# Reading a nanobody interface on a flavin reductase

The surface this nanobody covers, on a bacterial flavin reductase family protein, consists mostly of β-strands bordered by loops. It presents hydrophobic side chains, serine hydroxyls and several acidic groups. All structures here are predictions, and each verdict on binding comes from scoring their interfaces, with nothing measured.

Target: YRDVLGNYPTGVVVITAIDTGGNPAGMAVGSFTSVSLDPPLVAFLPDKSSTSFPKIRTANGFCVNVLAADQEDVCRGFAMRGGDKFAGVEWKPTLSGAPRLEGVSAWIDCEFESITEAGDHYIVLGRVLELDAPGPDVP

Starting nanobody: QVQLQESGGGLVQAGGSLRLSCAASGSTFEDFMMGWYRQAPGKQRELVAVIYYDVTRYADSVKGRFTISRDNAKNTVYLQMDSLRPEDTAVYYCNAIFFAGGFGRYWGQGTQVTVSS

Predicted starting complex, target first:
Amino acid sequence: YRDVLGNYPTGVVVITAIDTGGNPAGMAVGSFTSVSLDPPLVAFLPDKSSTSFPKIRTANGFCVNVLAADQEDVCRGFAMRGGDKFAGVEWKPTLSGAPRLEGVSAWIDCEFESITEAGDHYIVLGRVLELDAPGPDVP
Amino acid sequence: QVQLQESGGGLVQAGGSLRLSCAASGSTFEDFMMGWYRQAPGKQRELVAVIYYDVTRYADSVKGRFTISRDNAKNTVYLQMDSLRPEDTAVYYCNAIFFAGGFGRYWGQGTQVTVSS
Repeated sequence: YRDVLGNYPTGVVVITAIDTGGNPAGMAVGSFTSVSLDPPLVAFLPDKSSTSFPKIRTANGFCVNVLAADQEDVCRGFAMRGGDKFAGVEWKPTLSGAPRLEGVSAWIDCEFESITEAGDHYIVLGRVLELDAPGPDVP
Repeated sequence: QVQLQESGGGLVQAGGSLRLSCAASGSTFEDFMMGWYRQAPGKQRELVAVIYYDVTRYADSVKGRFTISRDNAKNTVYLQMDSLRPEDTAVYYCNAIFFAGGFGRYWGQGTQVTVSS
């Protein structure tokens, strides 16, 4: 089924934030979606077992990073156990302070609107603050 | 599969105005991030403006002169270009990023804008 649709999963989203200790935190999600036009809301659905989300939820806001097709090494870095997930990853702060990763196809900076329990997941709503689509993924 | 069709390019005198349009077909795009990029000869393609819902961002070089907007009923995004300068001469490309069911990026074919002095 993936072969019929083409190649690798593309458009991997990494949620990033700065925790209360001032350290960057991040998690890859496959659950990002648009929610509302007015107010402008987005959502992601972290698993309650995530070790990253407890850090992310303490932040002033979060950034949605839409990884480019050529960022498999960035994706692997966030998927690896142990170590510093941000080692070798360049980023700059957004308006909310969250890391916007260099080289991404797009990023969306959000403040938290709500966090609701939904079985073994949370539903996290973010209110869109600013955004950019800096890198053209054009050969 | 989404297809993007740009229109509205052409030749214009410095100080003039143009409005570019980009119509999407194959899906509704009200929840897409839509943008305009441009590429001048010998230069890299650069972002001009982007809109997601009603949240916008502009390149510094066009702030105050260009306005991005969208009409979701028509599945169309617009770039109003005022106070045009010769350095705005480029091929302008429409772009869409979608998030539902996976992530993808679609490009239009481009439309030429030429600003004469």

Residues are numbered sequentially along each chain, without an antibody numbering scheme. Every mutation is in the binder, and each variant is built on and compared with the working design, the best one so far.

## The CDR2 face

The first variant, R57I, ranks far worse. Binder R57 forms salt bridges with target E130 and D132 and lies against L131. The variant yields no reliable docked structure, plausibly because isoleucine offers those acids no positive charge.

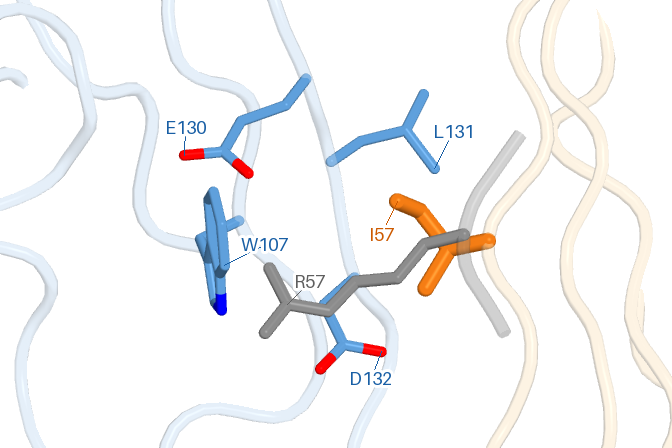
R57I beside target E130, L131 and D132, with the old side chain gray, the new one orange and target residues blue. Only one of the repeated predictions is pictured each time, with dashes for its possible hydrogen bonds; the description keeps to bonds found in a majority of the models.

Y53F is predicted to bind better. The tyrosine hydrogen-bonds to target S34 and the backbone of V35 and L41. Phenylalanine gives up these bonds, keeps its packing against target S36, L37 and P40, and adds S34 and V128, while binder E30 comes to touch target L37. Nonpolar packing may be worth more here than a hydroxyl that must shed water. Y53F enters the working design.

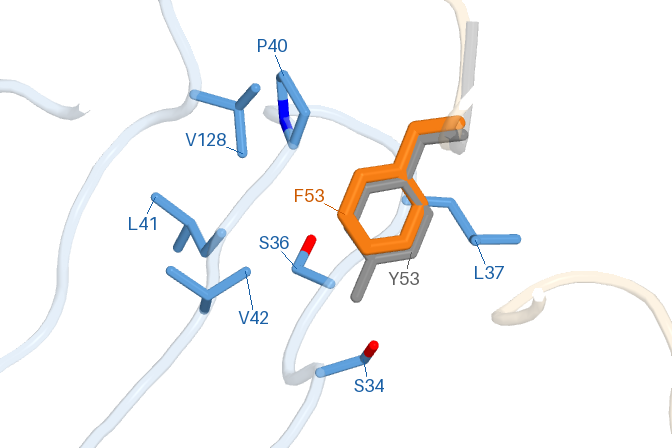
Y53F among target S34, S36, L37, P40 and V128.

## CDR3 and the edges of the site

G102S is disfavored by the calculation and dropped. The glycine only grazes target P9 and G11, whereas serine rests against T10. That added contact does not explain the decline; perhaps the loop needs glycine's backbone freedom.

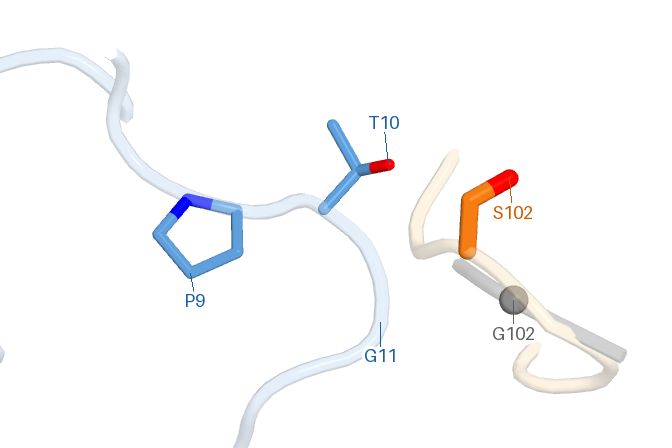
G102S near target P9, T10 and G11.

Together, R57L and R105K are predicted to destabilize the complex greatly. Binder R57 had paired with target D132, and binder R105 had leaned on D137, but now no dependable pose emerges. Lysine keeps its charge and leucine does not, so the earlier R57I result makes position 57 the likelier cause.

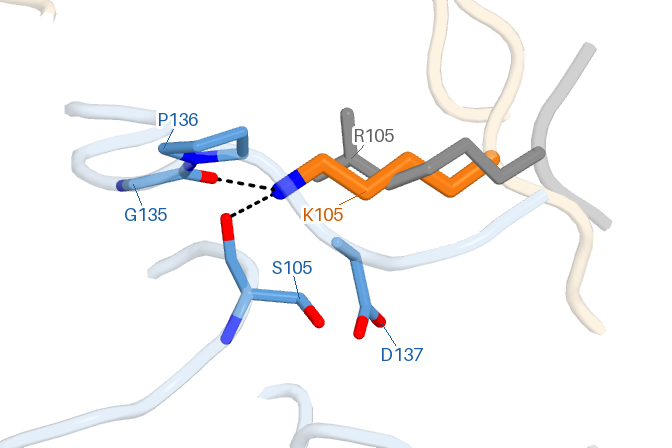
R105K, one of the paired mutations, near target P136 and D137.

R105N is superior by the score. Where arginine merely touches target D137, the shorter asparagine hydrogen-bonds to its backbone. Binder N95 and I97 gain contact with target P136, and binder F103 with G11, while binder R45 and L47 lose P136 and A133, respectively. A compact amide seems to let this loop settle more closely against CDR3. The working design now carries Y53F and R105N.

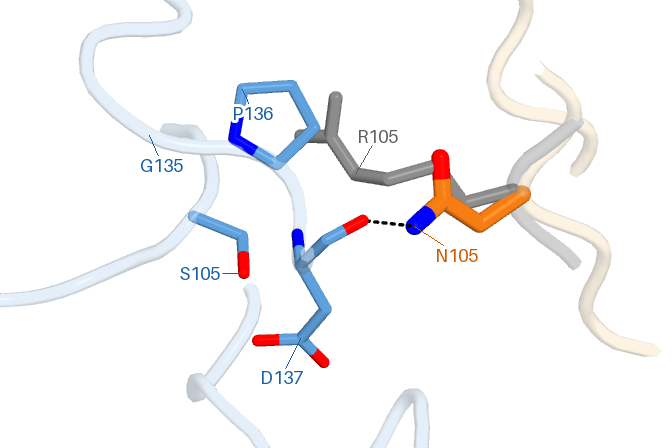
R105N alongside target G135, P136 and D137.

## Around target S34 and the neighboring strands

Combining Y52P with N105H ranks much worse. Binder Y52 had hydrogen-bonded to target S34 and covered V42, I108, V128 and L131, while N105 held the backbone of target D137. The variant cannot be placed with confidence. Proline would remove a broad ring and constrain CDR2, though histidine may share the blame.

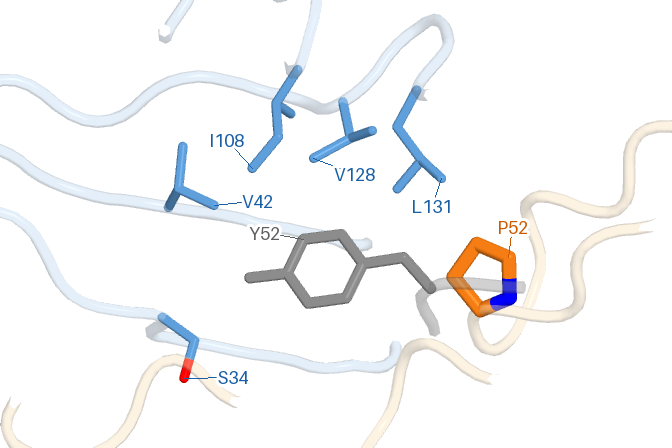
Y52P, one of the paired mutations, facing target S34, V42, I108, V128 and L131.

D54T is strongly disfavored. Aspartate just brushes target P40, and threonine is similarly peripheral, near L37 and P40. Elsewhere, binder M33 gains target L131, but binder D31 and Y52 lose their hydrogen bonds to target S34. The aspartate may help shape the CDR2 turn, which would let it matter with little direct contact.

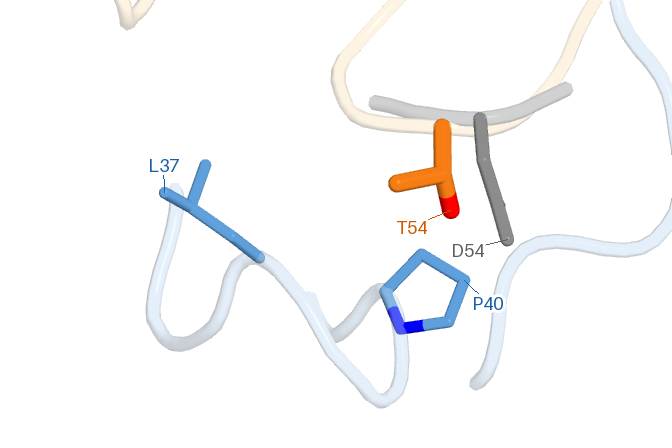
D54T near target L37 and P40.

The pair F53A and F99I is predicted to bind far worse. Alanine retains target L37 and P40 but no longer reaches S34, S36 or V128. Binder residue 99 leaves target F32 and V66 and makes a backbone hydrogen bond with S34 instead, and binder Y52 loses target V42. Removing both rings probably costs too much hydrophobic packing, though their shares cannot be separated.

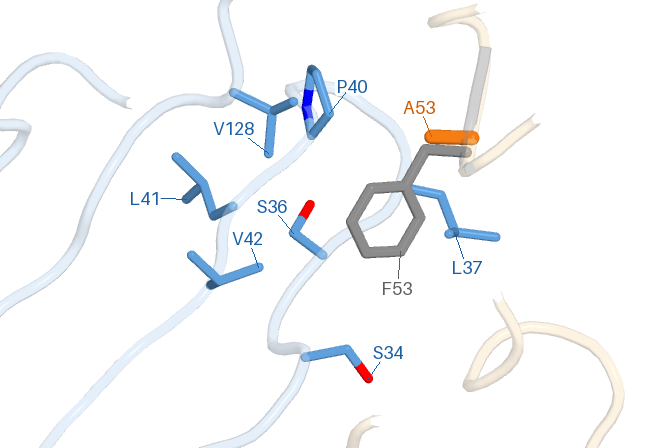
F53A, one of the paired mutations, among target S34, S36, L37, P40 and V128.

I97F is markedly inferior by the score. Isoleucine sits against target P136, whereas phenylalanine contacts A106 and A133. Binder M33 shifts from target A106 to L131, D132 and A133, and binder D31 loses target S34. The larger ring appears to displace its neighbors, so new contacts come at the expense of the existing fit.

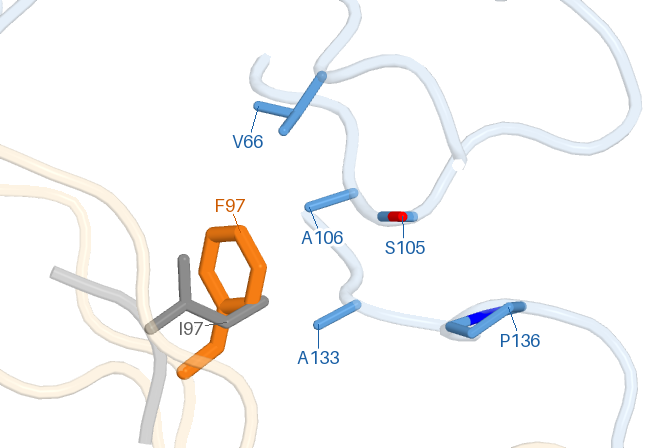
I97F near target A106, A133 and P136.

## Aromatic side chains and the target G11 patch

R57G with F103V ranks far worse. Glycine barely reaches target L131, giving up arginine's hydrogen bond to that backbone and its salt bridges with E130 and D132. Valine keeps target G11 but loses the phenylalanine's contacts with T10 and V66. Given R57I, losing the arginine could account for the result, leaving the effect of F103V unknown.

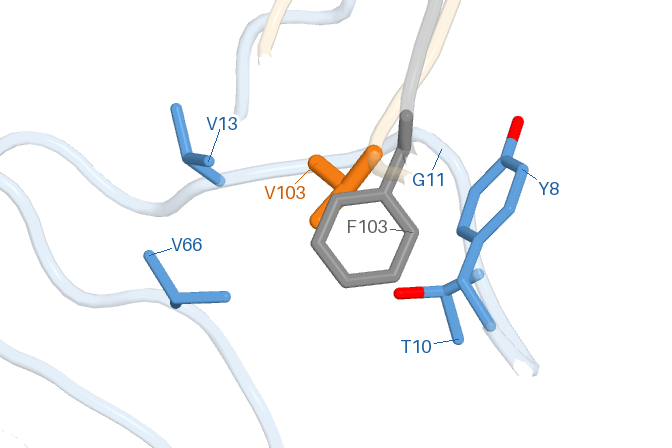
F103V, one of the paired mutations, near target T10, G11 and V66.

Y52F with F103W leaves the ranking about level, and the working design stays as it is. Binder F52 loses the hydrogen bond to target S34 but still covers V42, I108, V128 and L131. Tryptophan keeps target G11 and V66 and trades T10 for a hydrogen bond to the backbone of V12, while binder F99 and G101 gain backbone hydrogen bonds to target S34 and F32. The hydroxyl at position 52 may be dispensable, or these gains may offset its loss.

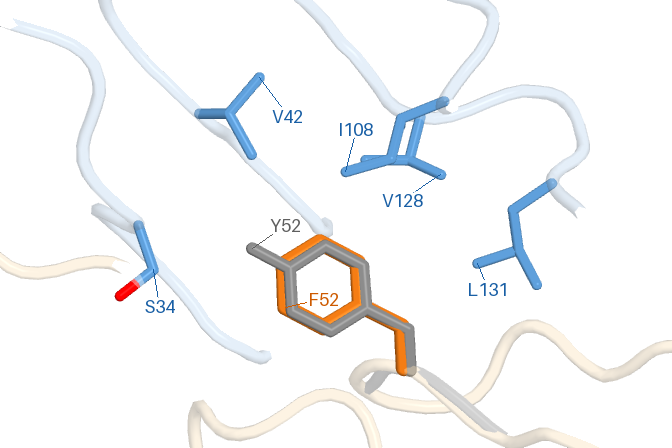
Y52F, one of the paired mutations, against target S34, V42, I108, V128 and L131.

## Nonpolar contacts at target V128, P136 and P40

V55W is predicted to destabilize the complex severely. Binder V55 nestles against target V128 and L131, and with tryptophan no credible pose is found. The indole is probably too large for this space.

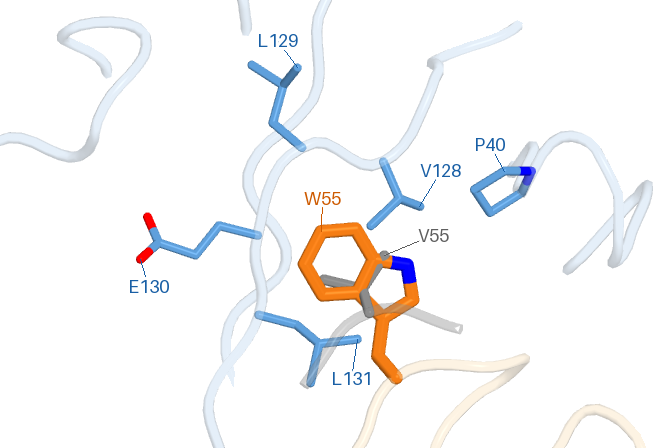
V55W beside target P40, V128 and L131.

V55I plus I97A is also heavily disfavored. The original side chains meet target V128 and L131 from position 55, and P136 from position 97, but the variant's placement is too uncertain to read. Crowding at the first site, a gap at the second, or both could be responsible.

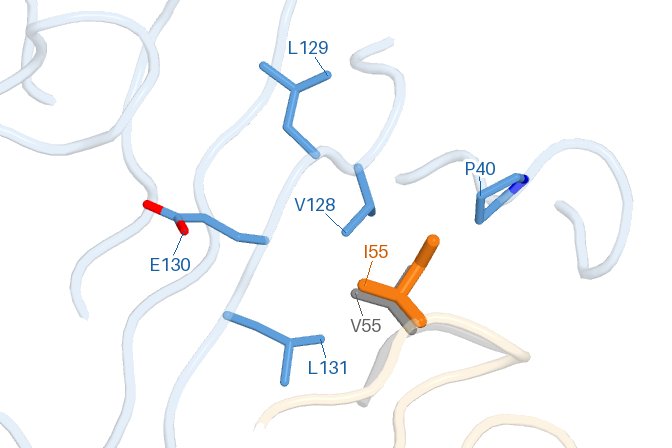
V55I, one of the paired mutations, beside target P40, V128 and L131.

On its own, I97S ranks far worse. It replaces the isoleucine touching target P136 with a small polar group, and again no trustworthy complex results. Alongside I97F and the variant containing I97A, this suggests a need for a medium-sized hydrophobic side chain.

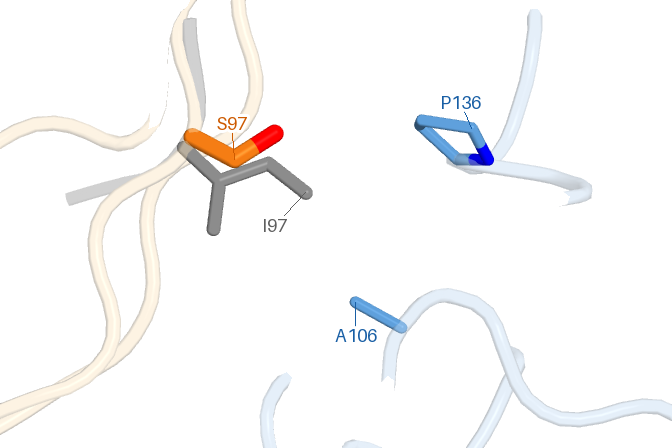
I97S near target A106 and P136, with the variant laid onto the earlier design's pose.

F53L together with F103V is predicted to stabilize the complex. Leucine keeps target S34, L37 and P40 while releasing S36 and V128. Valine stays on target G11, leaves V66 and forms a backbone-to-backbone hydrogen bond with T10. Binder V55 gains target P40, and binder V50 loses L131. The smaller side chains may allow closer seating, but neither earns the credit alone, and F103V also appeared in the disfavored R57G variant. Both mutations are kept.

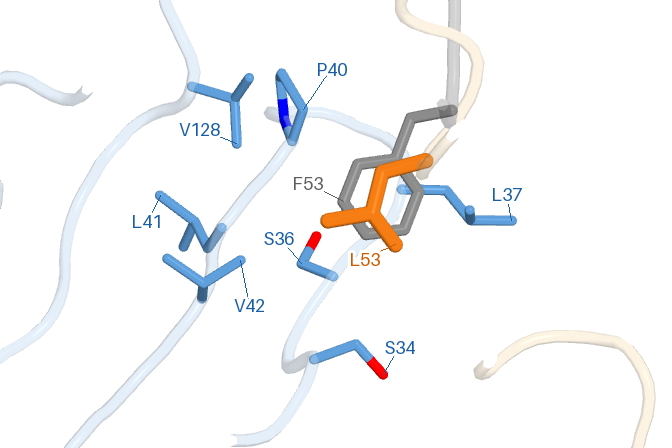
F53L, one of the paired mutations, among target S34, S36, L37, P40 and V128.

## The interface as a whole

This last working design is the best overall. It differs from the start by Y53L, F103V and R105N, ranks far better, and has a confidently predicted interface.

Final nanobody: QVQLQESGGGLVQAGGSLRLSCAASGSTFEDFMMGWYRQAPGKQRELVAVIYLDVTRYADSVKGRFTISRDNAKNTVYLQMDSLRPEDTAVYYCNAIFFAGGVGNYWGQGTQVTVSS

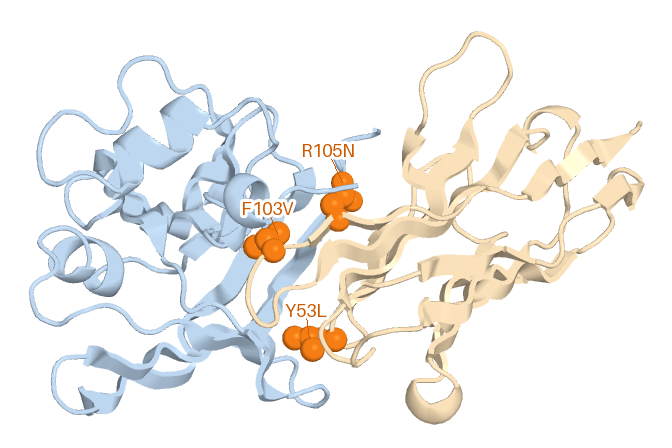
The whole final complex, with the target pale blue, the binder pale orange and the side chains that differ from the start as orange spheres.

The predictions favor a hydrophobic center with well-placed polar partners around it. In CDR2, that means an aromatic ring at binder position 52 over target V42, I108 and L131, leucine or phenylalanine at 53 against L37 and P40, and a compact valine at 55 against V128 and L131. Binder R57 supplies positive charge beside target E130 and D132, and every variant lacking it ranks far worse.

In CDR3, the calculations favor isoleucine at 97 against target P136 and asparagine at 105 for the backbone of D137. Binder F99 covers target F32 and V66, though it is never changed alone. Position 103, over target G11, seems to accept hydrophobic side chains of several sizes, depending on the accompanying mutations.

The changes to avoid, by these predictions, are removing the charge at 57, adding bulk at 55, putting a large ring or small polar group at 97, and replacing D54 with threonine or G102 with serine, even though those last residues hardly touch the target.